Tuning a nanobody against a bacterial UPF0235 protein

The target is DDW17_04230, a bacterial protein of the UPF0235 family, and the sequence used here may be just one domain of it.

Target sequence: MVKIALKVITNAKKREIKMEGSSLKIKLISSPGEGKANQELVNFLSSMFGVKKSEIKIIRGEKERKKLLSLPLDEEVFRRIIEKIQRLQ

Starting nanobody (VHH): DVQLVESGGGLVQAGGSLRVSCAASGRISIGSTIGWFRQAPGKEREFVAAIRLLLGTTYYADSVKGRFTISRDSAKNTVYLQMNSLKPEDTAVYYCAAGEIGDPSDIIRPESYQYWGQGTQVTVSS

Predicted starting complex, target first:
């Protein structure tokens, strides 16, 4: 399990993930509010990291742009995937 | 939008080999999965194999494990299905599909895939 701090940006043209320091910046297409952005966030992370949606937990900041999430990955595996994402972007 | 075009189908004798290709164009997400499905006349479309584009993880139906290999050429934005030791039961139209899929159990489900190709016929004679 890895815990990651992230900042969500809504109303983007396309979904995007970028590591900024020790936190992620994540762009989503959905408008803000009402849980739609959170569902898109979980779906996006699920497909990018290849993990079950049900194992992704929003620990803090459910109604806020700054969130703390739990992913069912080792920190080393998480870091490798992020590095690959950044190289391909 | 994503467009998928299959190629490489044909007629081959049992025991032979064939490689089918799926060329993807448009804005395909790096977090996407590309899957191969097949449909024989009068049967439901069934899962064959899939590959996650970012992670490289592969999935196979039990009926093709050890005979089929899915691979990707990232430079050409193309996914291949190498089919060895072909059997008459492998005769079908082979479809390429793409979707953003997280849960491994959803990889085998056609409903999980948003984009589909037109299909390529593979015929295995005895």

The binding site combines helical target residues (Ser46 to Phe49, Lys53, Ile81, Lys84, Ile85 and Leu88) with loop residues (Arg15 and Gly50 to Lys52). It offers a hydrophobic patch alongside several positive charges. Numbering runs sequentially along each chain, not by an antibody scheme.

Every structure and binding change here is computed by a model, and none is measured. Each variant is compared with the parent, the best design up to that point. Substitutions are always in the binder, whose three recognition loops are CDR1, CDR2 and CDR3.

Problem: What happens with Arg27→Glu in CDR1 plus Thr57→Arg in CDR2?

Solution: Predicted binding is far weaker, and the model cannot place the variant reliably. Neither original residue holds a steady contact with the target, so lost contacts do not explain the drop. The starting design remains the parent.

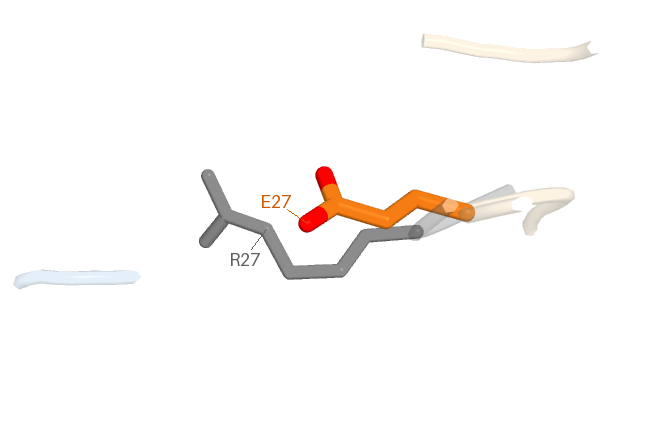
Arg27→Glu, with no target residue close enough to draw; close-ups show the old side chain in gray, the new one in orange and target residues in blue. Throughout, dashed lines are the polar contacts of just the one model drawn; only those that persist from model to model count as bonds in the text.

Problem: How does CDR2 respond to Arg52→Trp with Leu54→Asp?

Solution: Computed binding goes down sharply, leaving no dependable pose. In the parent, Arg52 rests against target Gly50, while Leu54 nestles among target Met48, Lys84 and Ile85 and hydrogen-bonds to Lys84 through its backbone. Burying a charge in that greasy spot is probably costly, though the bulky tryptophan may share the blame.

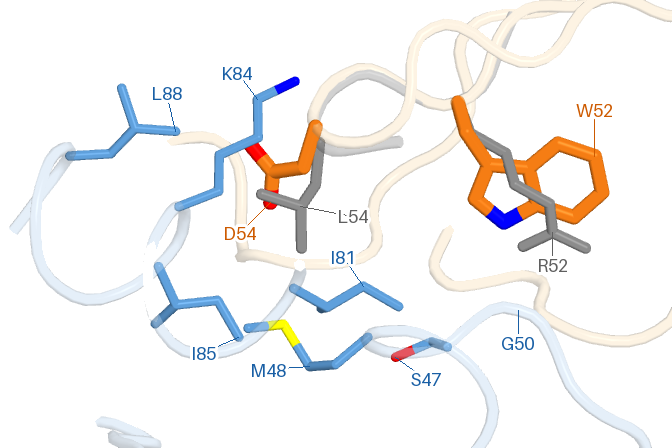
Arg52→Trp and Leu54→Asp laid onto the parent's pose, near target Met48, Gly50, Lys84 and Ile85.

Problem: What does Thr57→Arg do alone?

Solution: The variant scores below the parent. Neither threonine nor arginine engages the target steadily, but nearby binder Leu55 loses contact with target Phe49, so the cost may be indirect.

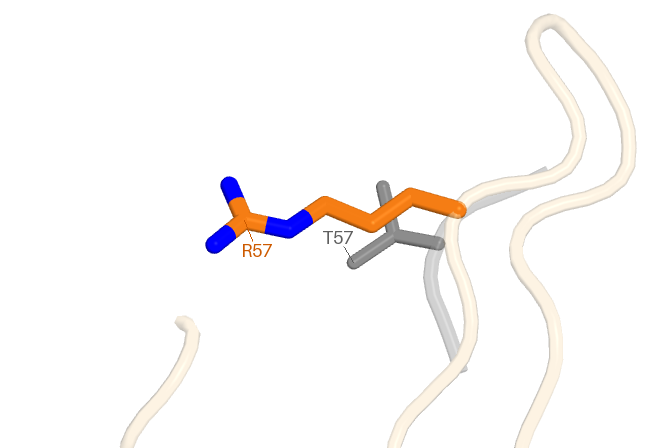
Thr57→Arg, with no target residue in drawing range.

Problem: What about Ile108→Pro in CDR3?

Solution: Predicted affinity is essentially unchanged. Neither residue makes a lasting target contact, and the loop appears to tolerate proline's constrained backbone. The parent stays.

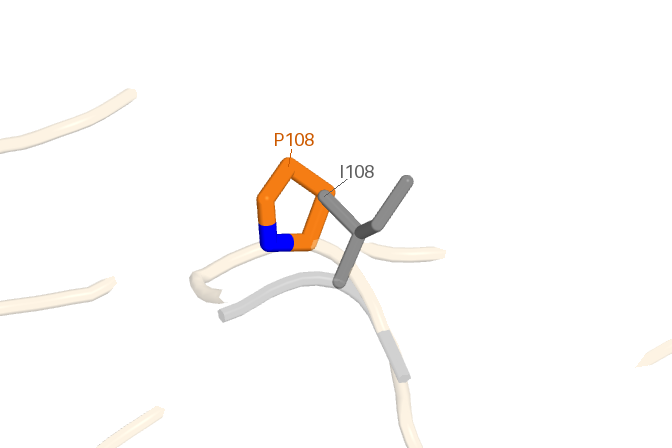
Ile108→Pro, with no target residue near enough to show.

Problem: And Arg27→Glu by itself?

Solution: It scores level with the parent and is not kept. Position 27 has no steady target partner with either charge. Neither half of the first variant reproduces its large predicted loss alone.

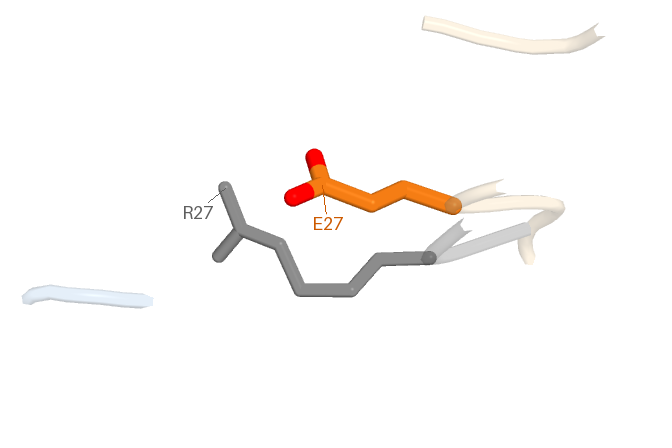
Arg27→Glu, with no target residue close enough to draw.

Problem: How does Asp103→Val in CDR3 fare?

Solution: Predicted affinity falls steeply, and the binder's placement becomes uncertain. The parent's Asp103 lies against target Lys52. A negative, hydrogen-bonding side chain plausibly suits this lysine-rich edge, and valine offers neither property.

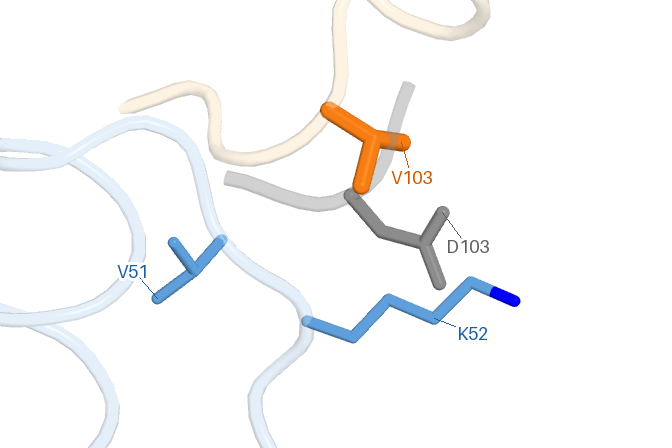
Asp103→Val beside target Val51 and Lys52.

Problem: What is the effect of Leu55→Met in CDR2?

Solution: Predicted binding is stronger, and this variant becomes the parent. Leucine touches target Phe49 and Ile81, whereas the longer, more flexible methionine touches Ile81 and Lys84. Binder Glu100 also loses its salt bridge to target Arg15, so the contacts give no clear reason for the gain.

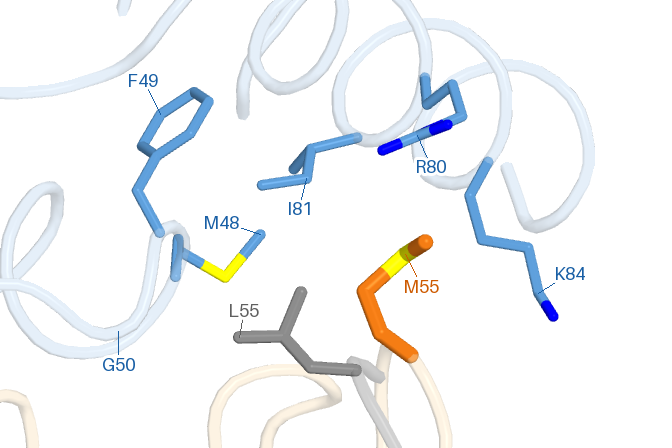
Leu55→Met among target Phe49, Ile81 and Lys84.

Problem: On this new parent, what does Asp103→Leu do?

Solution: The predicted effect is strongly negative, and no trustworthy pose emerges. Like valine, leucine replaces the aspartate beside target Lys52 with a hydrocarbon. Two hydrophobic shapes giving the same result suggest that polarity or charge matters here.

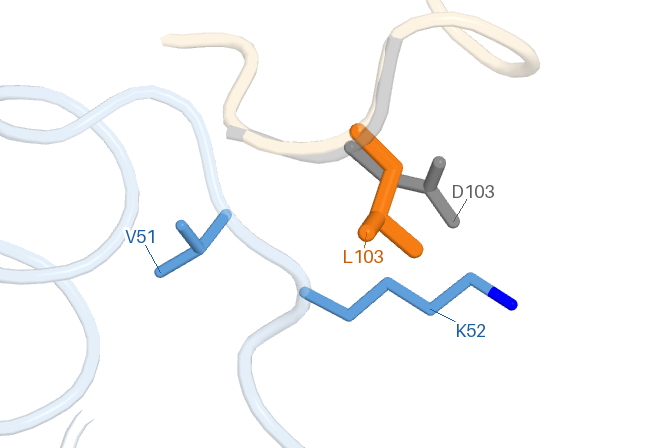
Asp103→Leu laid onto the parent's pose, by target Val51 and Lys52.

Problem: Next door in CDR3, how does Gly102→Asp score?

Solution: Far below the parent, with the complex poorly defined. Gly102 forms a backbone-to-backbone hydrogen bond with target Val51. Such a close approach may leave no room for a side chain, or may need backbone angles that glycine adopts most easily.

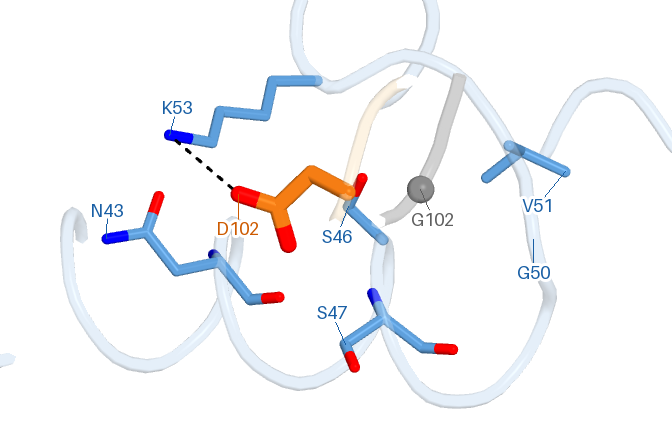
Gly102→Asp near target Ser46, Ser47, Gly50 and Val51.

Problem: What comes of Ile30→Tyr in CDR1 together with Arg52→His in CDR2?

Solution: Computed binding goes up, and both substitutions are carried forward. Ile30 contacts target Met48, and the larger tyrosine keeps that contact while reaching Leu88. Arg52 only grazes target Ser47 and Gly50, whereas histidine hydrogen-bonds to the Ser47 backbone and sits against Gly50.

The neighbors adjust too. The backbone of binder Gly31 bonds to target Ser47, Leu54 gains target Ile81, Met55 trades target Lys84 for Phe49, and Gly102 loses its bond to target Val51. The fit seems closer, but neither substitution can be credited separately.

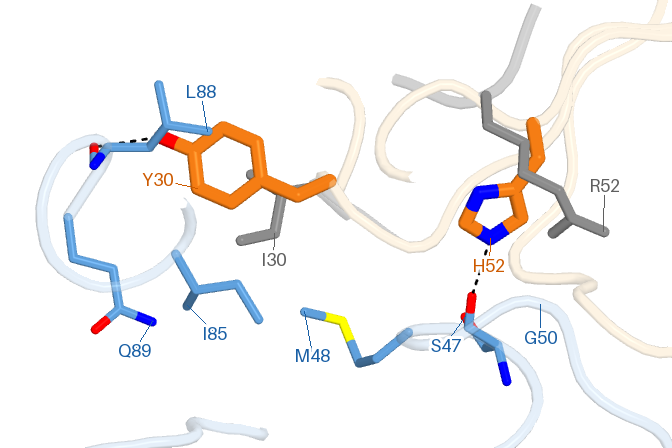
Ile30→Tyr and Arg52→His with target Ser47, Met48, Gly50 and Leu88.

Problem: What does Gly102→Ile do in this setting?

Solution: Predicted binding is much weaker, and the model settles on no convincing arrangement. Gly102 now only brushes target Ser46, Ser47, Gly50 and Val51, yet isoleucine fares as poorly as aspartate did. That points to space or backbone shape more than side-chain chemistry.

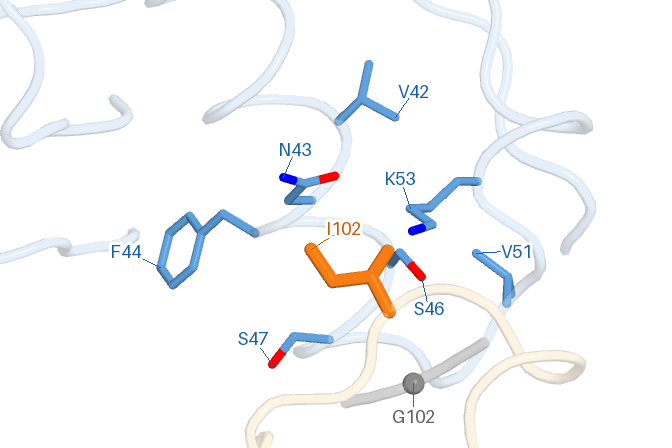
Gly102→Ile laid onto the parent's pose, near target Ser46, Ser47 and Val51.

Problem: How does Tyr30→Pro compare?

Solution: Computed binding holds about steady. Tyrosine touches target Met48 and Leu88, and proline retains only Leu88. A small nonpolar ring seems sufficient here, but with no gain, Tyr30 stays.

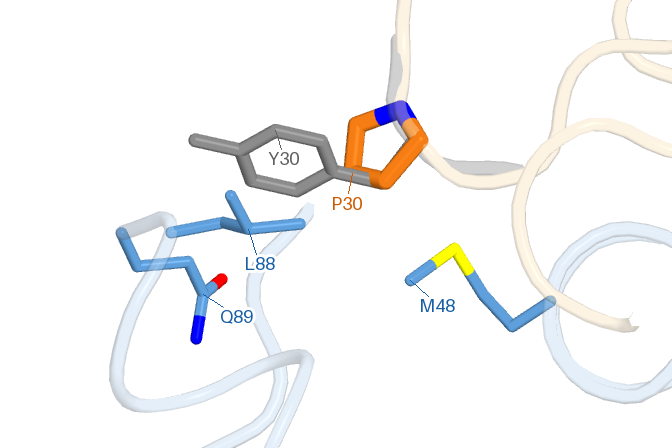
Tyr30→Pro by target Met48 and Leu88.

Problem: What follows from Leu54→Val in CDR2?

Solution: Predicted affinity falls. Valine preserves the backbone hydrogen bond to target Lys84 and the contact with Ile85, but gives up leucine's packing against Met48, Ile81 and Lys84. One carbon shorter, it probably underfills the patch.

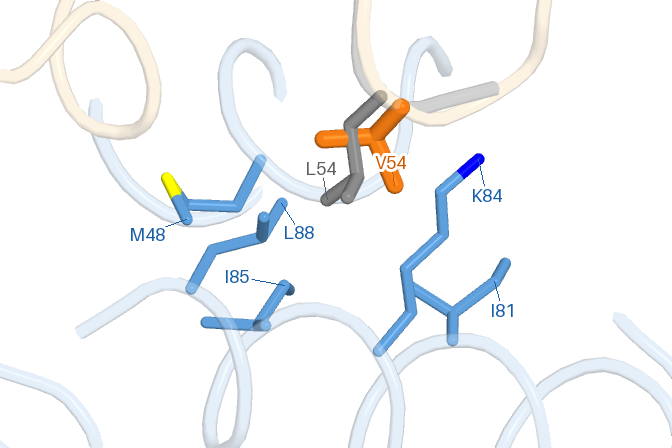
Leu54→Val among target Met48, Ile81, Lys84 and Ile85.

Problem: What if Tyr30→Asp is combined with Gly102→Ser?

Solution: The pair scores far below the parent, and its pose is unreliable. Aspartate puts a charge where tyrosine meets target Met48 and Leu88, while serine adds a side chain where glycine skims the target. Either could be responsible.

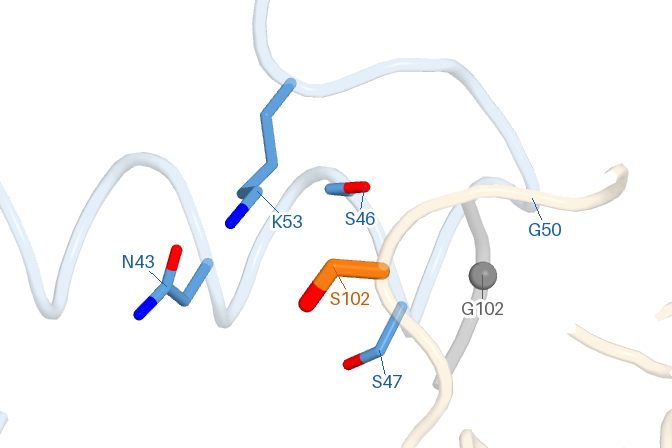
Gly102→Ser near target Ser46, Ser47 and Gly50.

Problem: How about Gly31→Leu in CDR1 with Glu100→Gly in CDR3?

Solution: The predicted effect is neutral, so the parent stays. Position 31 loses its backbone bond to target Ser47. Position 100 gives up the salt bridge to target Arg15, which this parent has regained, and bonds to Ser47 through its backbone instead.

Elsewhere, binder Ser32 bonds to the target's Ser47 backbone, Tyr30 shifts from target Leu88 to Phe44, and Arg27 approaches the like-charged target Lys14. Gains and losses may simply cancel.

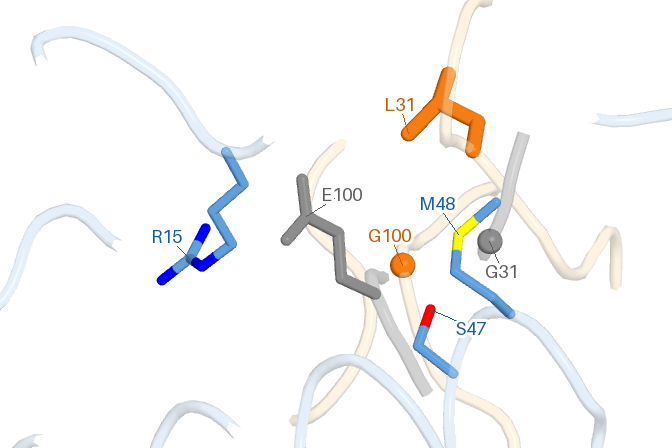
Gly31→Leu and Glu100→Gly with target Arg15, Ser47 and Met48.

Problem: What does Pro104→Arg in CDR3 bring?

Solution: Computed binding goes down. Proline leans on target Lys52, while arginine finds no stable partner. Positive charge likely suits this lysine-rich edge poorly, and the loop may also miss proline's rigidity.

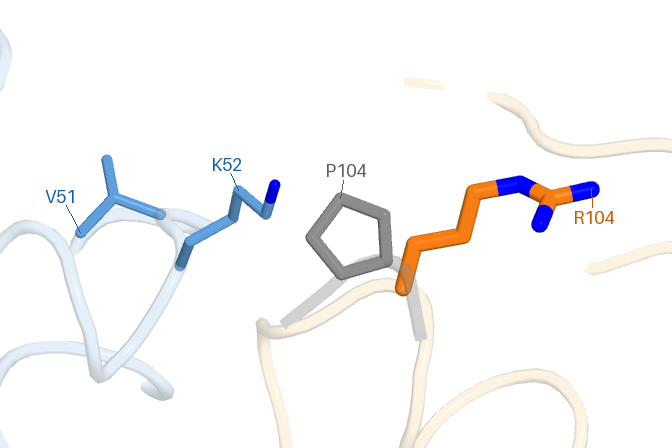
Pro104→Arg beside target Val51 and Lys52.

Problem: What happens when Met55→Leu restores the original residue?

Solution: Predicted affinity rises, making this the new parent. Both side chains contact target Phe49 and Ile81. Meanwhile, binder Gly31 loses its bond to target Ser47, His52 its contact with Gly50, and Leu54 its contact with Ile81, so contacts do not account for the improvement. The preference at position 55 has apparently reversed with Tyr30 and His52 present.

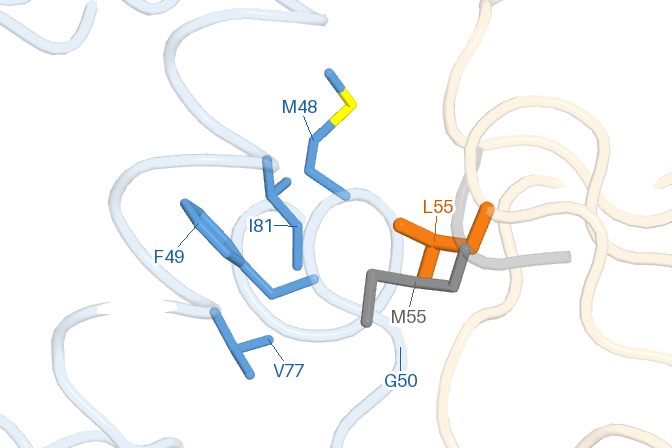
Met55→Leu against target Phe49 and Ile81.

Problem: How do Arg27→Glu and Thr57→Arg behave on this parent?

Solution: The variant scores about the same and is not adopted. Both positions go from no steady contact to a polar one: Glu27 forms a salt bridge with target Lys14, and Arg57 hydrogen-bonds to the backbone of target Gly50. Binder Leu55 again loses target Phe49, perhaps offsetting them. The same pair was very costly in the starting design, so its predicted effect depends on context.

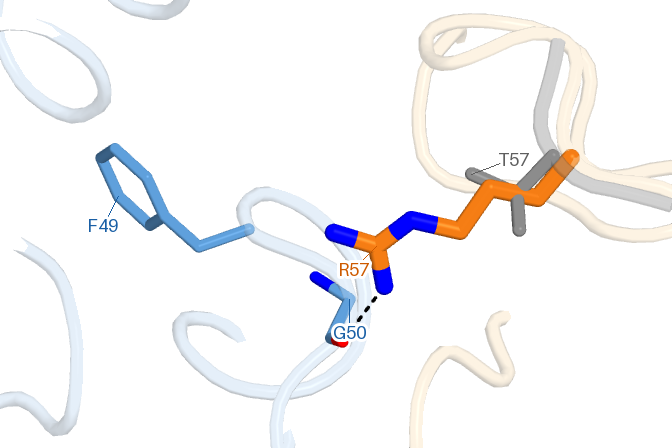
Thr57→Arg near target Phe49 and Gly50.

The best design overall differs from the start only by Ile30→Tyr and Arg52→His. Its predicted binding is far stronger, and its modelled interface is confident.

Final sequence: DVQLVESGGGLVQAGGSLRVSCAASGRISYGSTIGWFRQAPGKEREFVAAIHLLLGTTYYADSVKGRFTISRDSAKNTVYLQMNSLKPEDTAVYYCAAGEIGDPSDIIRPESYQYWGQGTQVTVSS

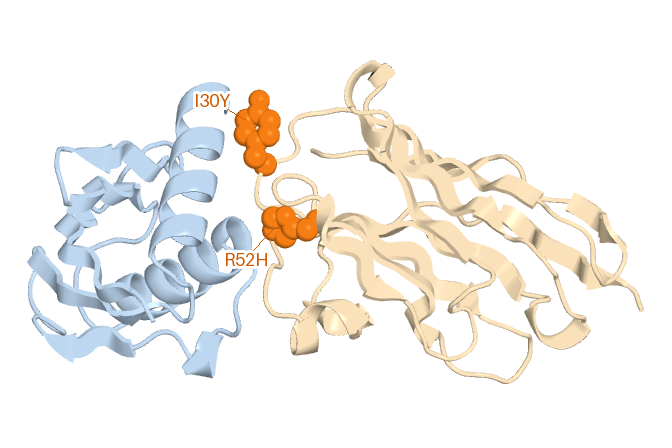
The final complex, with the target pale blue, the binder pale orange and the side chains that differ from the start as orange spheres.

Against this target, the predictions favor a hydrophobic core with polar support. Binder Leu54 covers target Met48, Lys84 and Ile85 and bonds to Lys84 through its backbone, while Leu55 covers Phe49 and Ile81. Position 54 needs leucine's reach, and position 55 takes leucine or methionine depending on context. Tyr30 contacts target Leu88 and hydrogen-bonds to its backbone, though proline scored similarly when tried. His52 hydrogen-bonds to the target's Ser47 backbone.

In CDR3, the predictions favor acidic residues facing the target's positive charges. Asp103 lies against target Lys52, bonds to the Lys53 backbone and uses its own backbone to bond to Ser46. Asp106 pairs with target Lys53, and Glu100 with Arg15, although that last bridge appears dispensable. Gly102 and Pro104 are best kept. The changes to avoid are a side chain at 102, hydrophobic residues at 103, arginine at 104 and a shorter side chain at 54. Aspartate at 30 or 54 is also suspect, though each was tried only in a pair.